A helical minibinder against a Paenibacillus transposase/invertase

The starting design is a 74-residue minibinder, two helices joined by a loop, lying along a largely helical stretch of a Paenibacillus transposase/invertase of the TIGR01784 family. Nothing here is measured: the structures and the effects on binding are all computational predictions.

Target sequence: MFLKGVDKTNWEVLKMNEPTLKKAMDTLEFLSQDREARRLYEERQKYLHDEASMIEWATEKGMAKGMAQGIAKGIAEGEQKKAIQIAKNMLALGLQVSVIAQASGLSEAEVESLKSVQ

Starting design: SSETEKIIKEIQKVISEAKEASKEAERIAANADEDDDAEEKLIKIALKLAKLHAKLGKLLKKLKKAIKKEKKND

Predicted complex (target, then binder):
Amino acid sequence: MFLKGVDKTNWEVLKMNEPTLKKAMDTLEFLSQDREARRLYEERQKYLHDEASMIEWATEKGMAKGMAQGIAKGIAEGEQKKAIQIAKNMLALGLQVSVIAQASGLSEAEVESLKSVQ
Amino acid sequence: SSETEKIIKEIQKVISEAKEASKEAERIAANADEDDDAEEKLIKIALKLAKLHAKLGKLLKKLKKAIKKEKKND
């Protein structure tokens, strides 16, 4: 671990001018390369684990959103089908289109189109 | 008739309530990735709608009886 502010160029000059220091620094570089390789391996394993956890979380959030949207769409379609069912029954009872539209929330055009469906 | 009109207005009110619940379900689904309770809320809305649909079935039967009674009196 080098002190903050020491220039790498200054280190290279020091190594050239001090044979014993150069030998010590070369030994430290060799050990650092092995330690750095181990550190890079460990960091890569942590990154892969963190990425897998993020993918799992994002997948669960996407599935949860998809399920929620599916439930809401099913609710909307079911509500629409129920309104149509009520409107058809009211038509069969002889009620006027304007009354049925007001009660069912369907447009008068939508109610009229139901008259032509068997 | 006043009875028929009252039943029709109640049907309208229940259908309107169901539509509002359906709109709320759409809002919850749009924000589901930010709300861990979204599925539970949607199930509760589905249960509420089941109750409203049962009420509509009863109101439709009452409407049929009221209209049949009016036709006999005409």

At one end, binder residues I8, L63 and I67 meet a hydrophobic patch formed by target M90, L93, L95 and V99. In the middle, binder L42 and L49 rest against target A68, I71 and I75. At the other end, D33 and D36 in the binder's loop form salt bridges with target K65 and K61. From here on, residues belong to the binder unless marked as the target's.

The first mutant, D33P, replaces the loop aspartate that pairs with target K65. The model says it greatly weakens the interface, and no reliable pose emerges. Proline removes the charge and restricts the backbone, either of which could unsettle the loop.

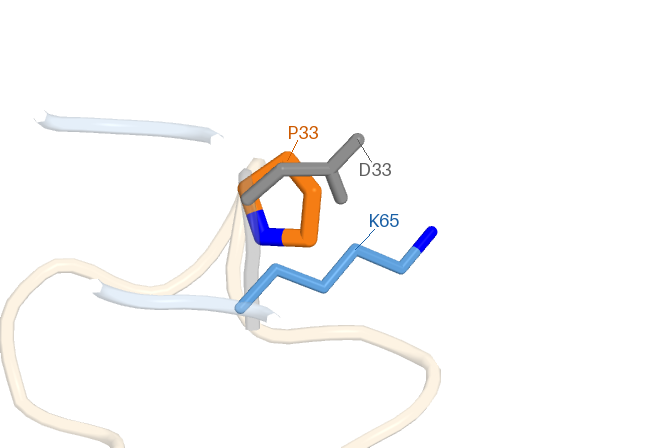
D33P laid onto the earlier pose beside target K65, with the old side chain gray, the new one orange and the target blue. Each close-up shows one of several predicted models, with close polar atoms joined by dashes; some don't hold up in repeat predictions, and the text doesn't count them.

A29L enlarges a first-helix alanine that sits against target Q69. The predicted effect on binding is strongly unfavorable. The binder cannot be placed with confidence, perhaps because the helices approach too closely here to admit a leucine.

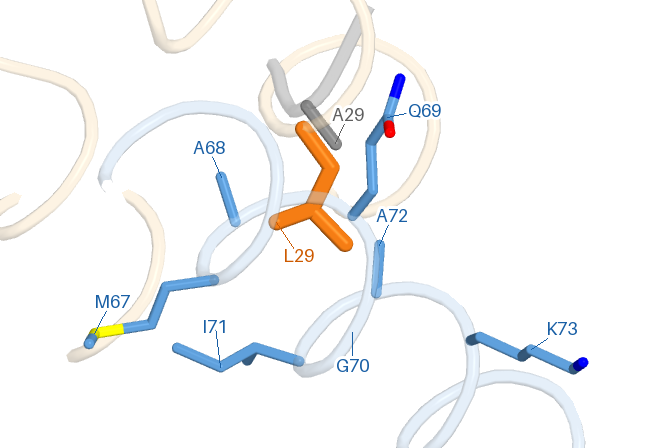
A29L laid onto the earlier pose, with target residues M67 through K73.

L63I alters a second-helix leucine touching target M90 and L93. The modelled interaction loses strength against the working design, which is still the starting sequence. The pose is uncertain, but since both residues are hydrophobic, isoleucine's branching near the backbone is a likely cause.

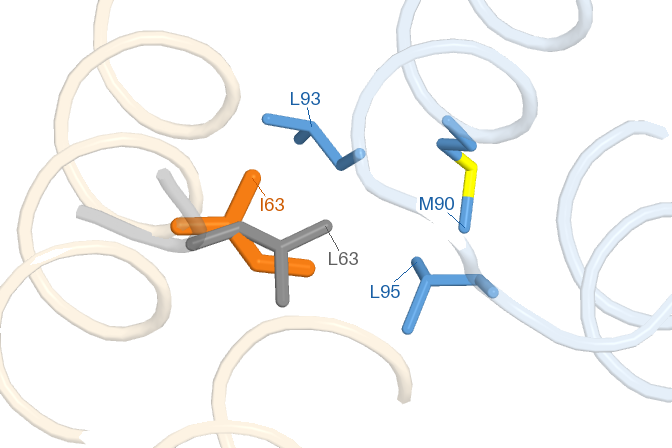
L63I with target M90, L93 and L95.

Next door, K64L replaces a lysine that leans on target L93. The model predicts a much weaker interface and gives no dependable pose. Leucine beside leucine looks chemically reasonable, and the contacts do not explain the loss.

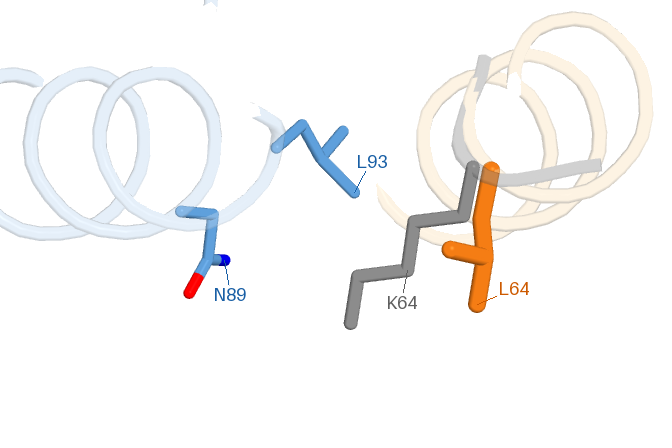
K64L with target N89 and L93.

A32Q lengthens a loop alanine that only grazes target K65 and A68. The computed verdict is unfavorable. With the placement unresolved, I can only suggest that glutamine needs more room than this turn offers.

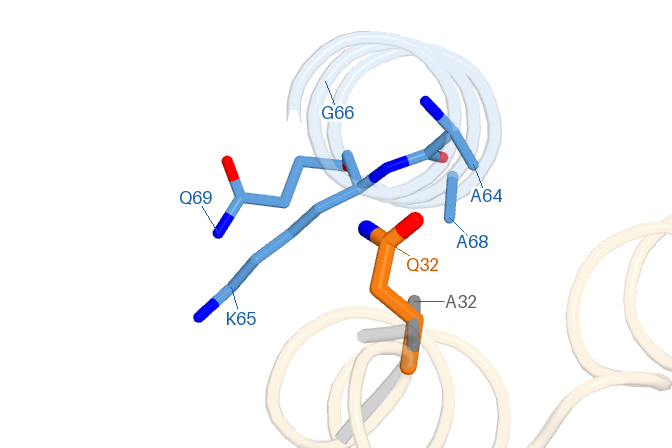
A32Q laid onto the earlier pose, near target A64, K65, A68 and Q69.

K19F and E26L come together in the first helix, where K19 hydrogen bonds to the backbone of target G105 and E26 brushes target A72 and A76. The predicted interaction is far weaker than the working design's, with no trustworthy pose. Phenylalanine cannot make the lysine's hydrogen bond, though either replacement could be responsible.

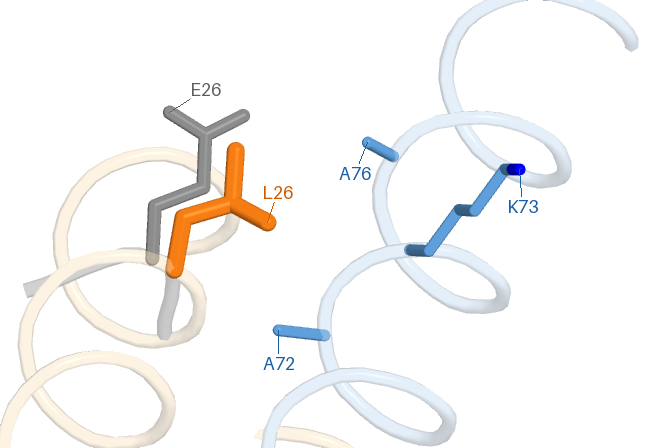
E26L laid onto the earlier pose, with target A72, K73 and A76.

E26K, alone, reverses the charge at that glancing contact with target A72 and A76. The model says this weakens the interface, and the geometry is uncertain. Both replacements at this position remove an acid, which may complement the lysine-rich target helix, although E26 shows no salt bridge to it.

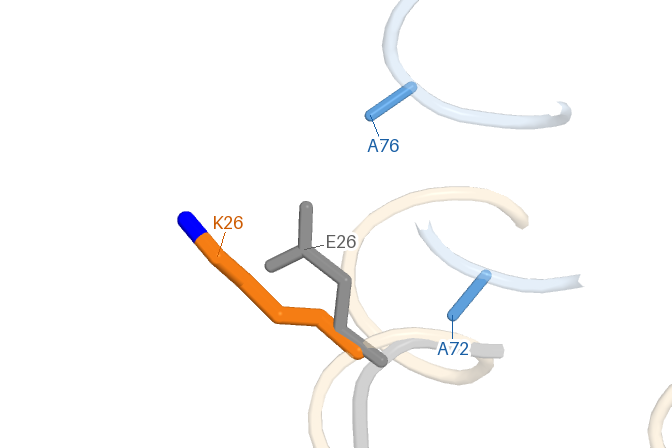
E26K with target A72 and A76.

K19R keeps the positive charge on the residue that bonds to the backbone of target G105. The prediction is favorable, and this mutant becomes the working design. Arginine hydrogen bonds to the backbone of target S104 and lies against target G105. Its longer reach and broad guanidinium group probably suit the carbonyls of this target loop.

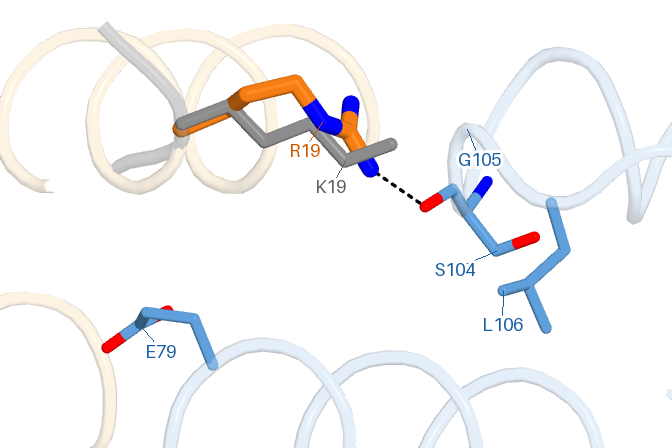
K19R with target E79, S104, G105 and L106.

E39I, early in the second helix, replaces a glutamate resting on target M67. The computed interaction loses a great deal of strength. Isoleucine keeps that contact and adds target A64, so the contacts alone do not account for the result. The lost charge or isoleucine's lower helix propensity might.

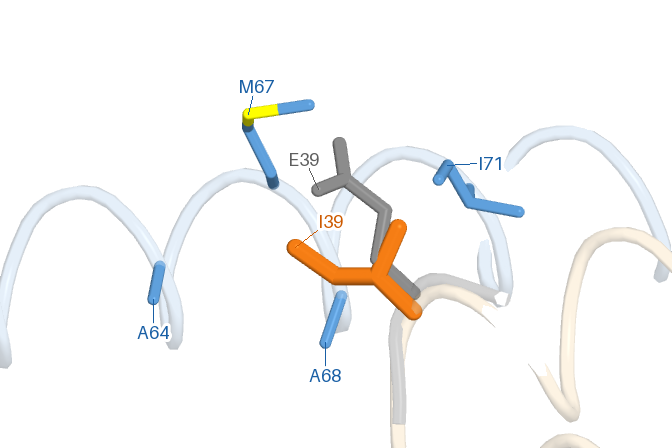
E39I with target A64, M67, A68 and I71.

The next mutant combines Q12A and K69R. Q12, in the first helix, touches target Q102 and A103 and hydrogen bonds to the former's backbone, while K69, late in the second, has no lasting target contact. The model says the pair strengthens the interface, and both are carried forward. A12 touches only target A103, R69 makes no steady contact, and E39 leaves target M67. A small, helix-favoring alanine may fit more easily, but its effect cannot be separated from the arginine's.

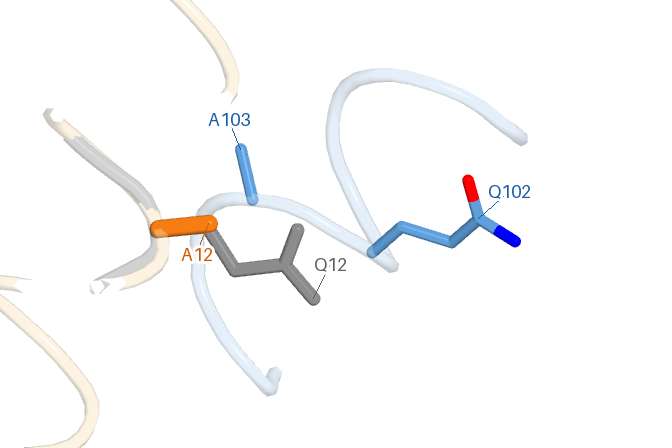
Q12A, with the old binder laid onto the new pose, beside target Q102 and A103.

A18D changes a first-helix alanine just within reach of target E79. The call on predicted binding is strongly unfavorable. No convincing pose remains, and repulsion between neighboring carboxylates is the natural suspect.

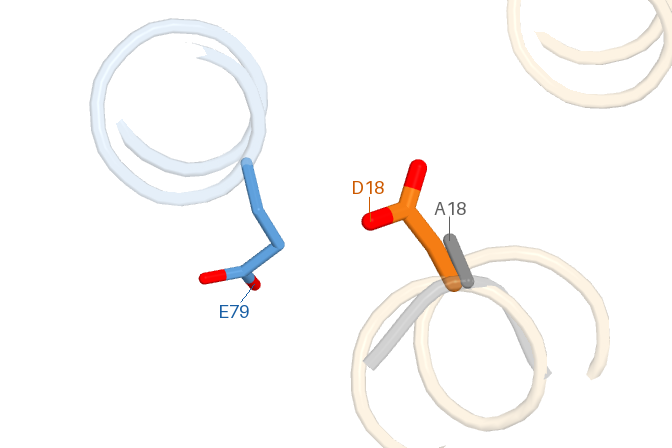
A18D with target E79.

I8L reshapes the first-helix residue nestled among target M90, L95 and V99. The modelled interaction falls far below that of the working design. Leucine retains only target V99, and although I11 picks up target M90, I15 loses target I86. Isoleucine's shape seems to fill this patch and help seat the helix further along.

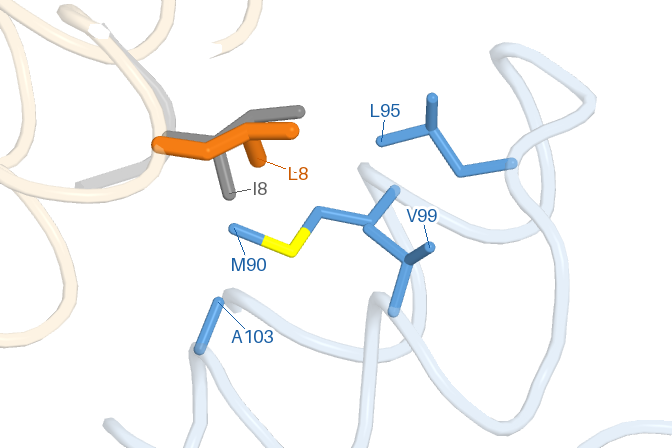
I8L with target M90, L95, V99 and A103.

Another mutant pairs I8L, at that same patch, with S22A, which replaces a first-helix serine lightly touching target I75, A76 and E79. The model says the interface is much weaker, and it cannot settle on a pose. S22A evidently does not rescue I8L, though its own effect is unknown.

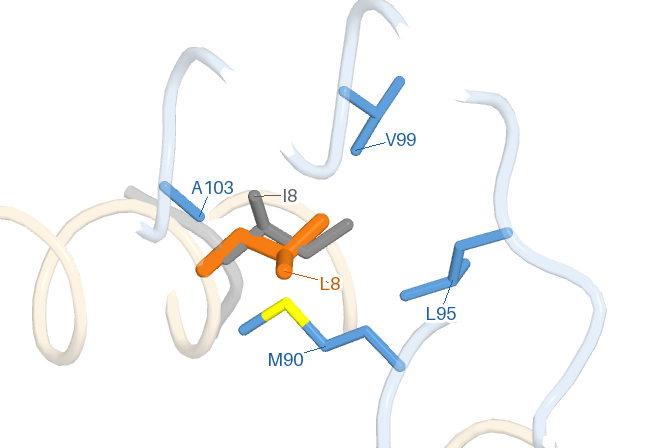
I8L in the double mutant, with target M90, L95, V99 and A103.

L56Q makes a second-helix position polar where leucine lies against target K82 and I86. The computed effect is unfavorable. Glutamine still reaches target I86 but loses target K82, and an amide is probably a poorer cover for these aliphatic surfaces.

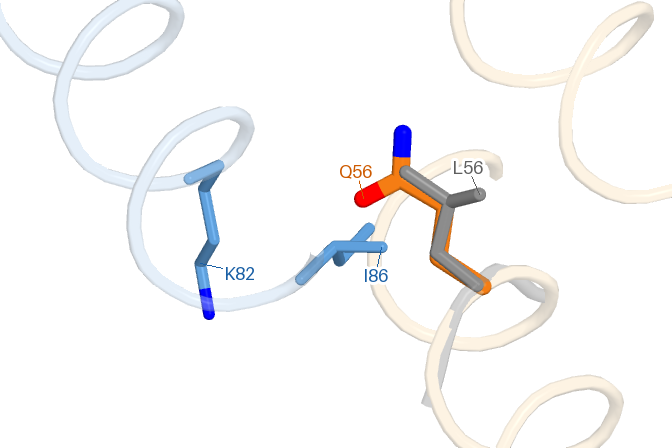
L56Q with target K82 and I86.

L42A and H53T shorten two second-helix side chains, the leucine contacting target A68 and I71 and the histidine contacting target K82. The interaction is predicted to lose much of its strength, and the binder's position becomes doubtful. Lost packing is a plausible cause, but the blame cannot be divided between the two.

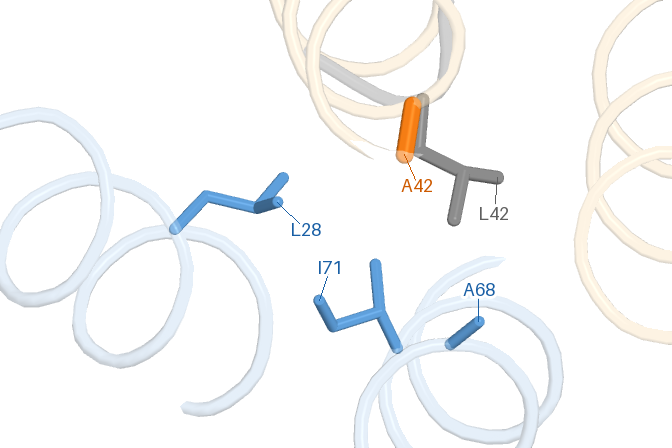
L42A laid onto the earlier pose, with target L28, A68 and I71.

A46R puts a long side chain on the second helix, where alanine scarcely reaches target I75. The model says it strengthens the interface, and it joins the working design. Arginine now lies against target I75, presumably through its aliphatic stem. Elsewhere, A30 gains a backbone hydrogen bond to target K65, A32 settles against the same lysine, and A25 leaves target I75. The benefit may come from both filling space and reseating the loop end.

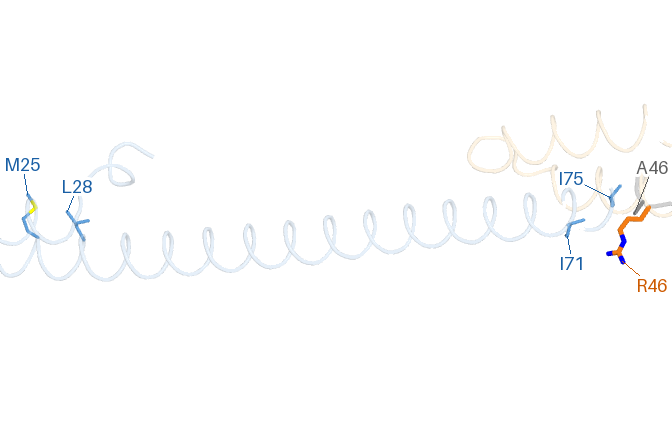
A46R with target M25, L28, I71 and I75.

L60Q replaces a second-helix leucine that now rests on target N89. The prediction is about neutral, and the working design keeps its leucine. Glutamine contacts target I86, as does L56, while target M90 passes from I8 to I11. These small exchanges appear to cancel.

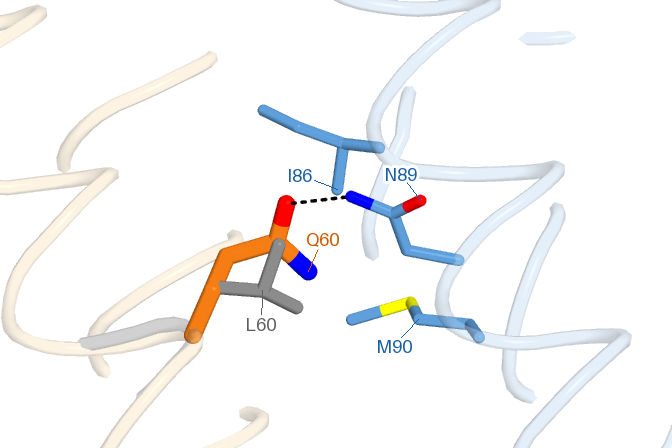
L60Q with target I86, N89 and M90.

D33S and L60V shorten the loop aspartate touching target K65 and the leucine touching target N89. The modelled interaction is far weaker than the working design's. The pose shifts, with serine against target K61 and valine still on target N89. A30 loses its hydrogen bond to target K65, and D36 its salt bridge to target K61. Those losses suggest trouble in the loop, as with D33P, but neither replacement is isolated here.

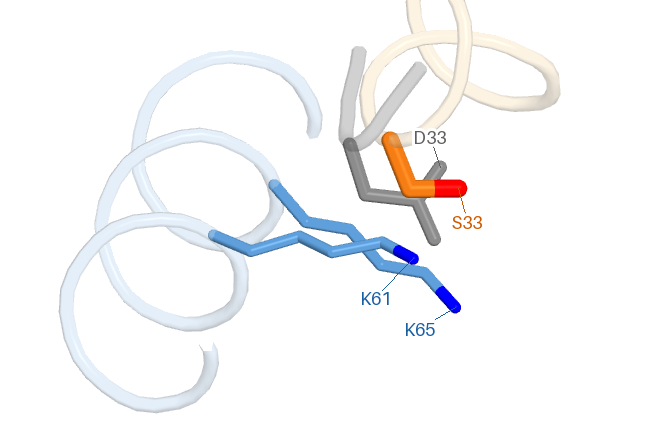
D33S with target K61 and K65.

The best design overall carries Q12A, K19R, A46R and K69R. It is predicted to bind far better than the start, with a confidently modelled interface.

Final design: SSETEKIIKEIAKVISEAREASKEAERIAANADEDDDAEEKLIKIRLKLAKLHAKLGKLLKKLKKAIKREKKND

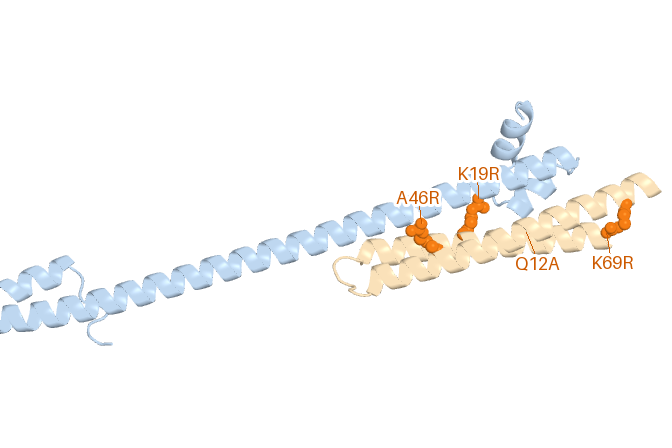
The whole final complex, with the target pale blue, the binder pale orange and the side chains that differ from the start as orange spheres.

The predictions favor a binder that follows the target's helical surface with closely fitted hydrophobic side chains. The patch around target M90, L93, L95 and V99 prefers isoleucine at binder position 8 and leucine at 63, with I67 and K64 alongside and I15 nearby on target I86. Through the middle, L42, R46 and L49 supply aliphatic bulk against target I71 and I75, and H53 hydrogen bonds to target E79 in the final model. Position 56 favors leucine over glutamine, whereas 60 accepts either.

The favored polar contacts are an arginine at 19, donating hydrogen bonds to the backbone of target S104 and G105, and an acidic loop, with D33 and D36 facing target K65 and K61. Alanine is accommodated at 12, at least alongside R69. The predictions argue against bulk at 29 and 32, an acid at 18 opposite target E79, and the tested departures from the acids at 26, 33 and 39. They also warn against assuming that extra hydrophobicity helps, or that leucine and isoleucine are interchangeable.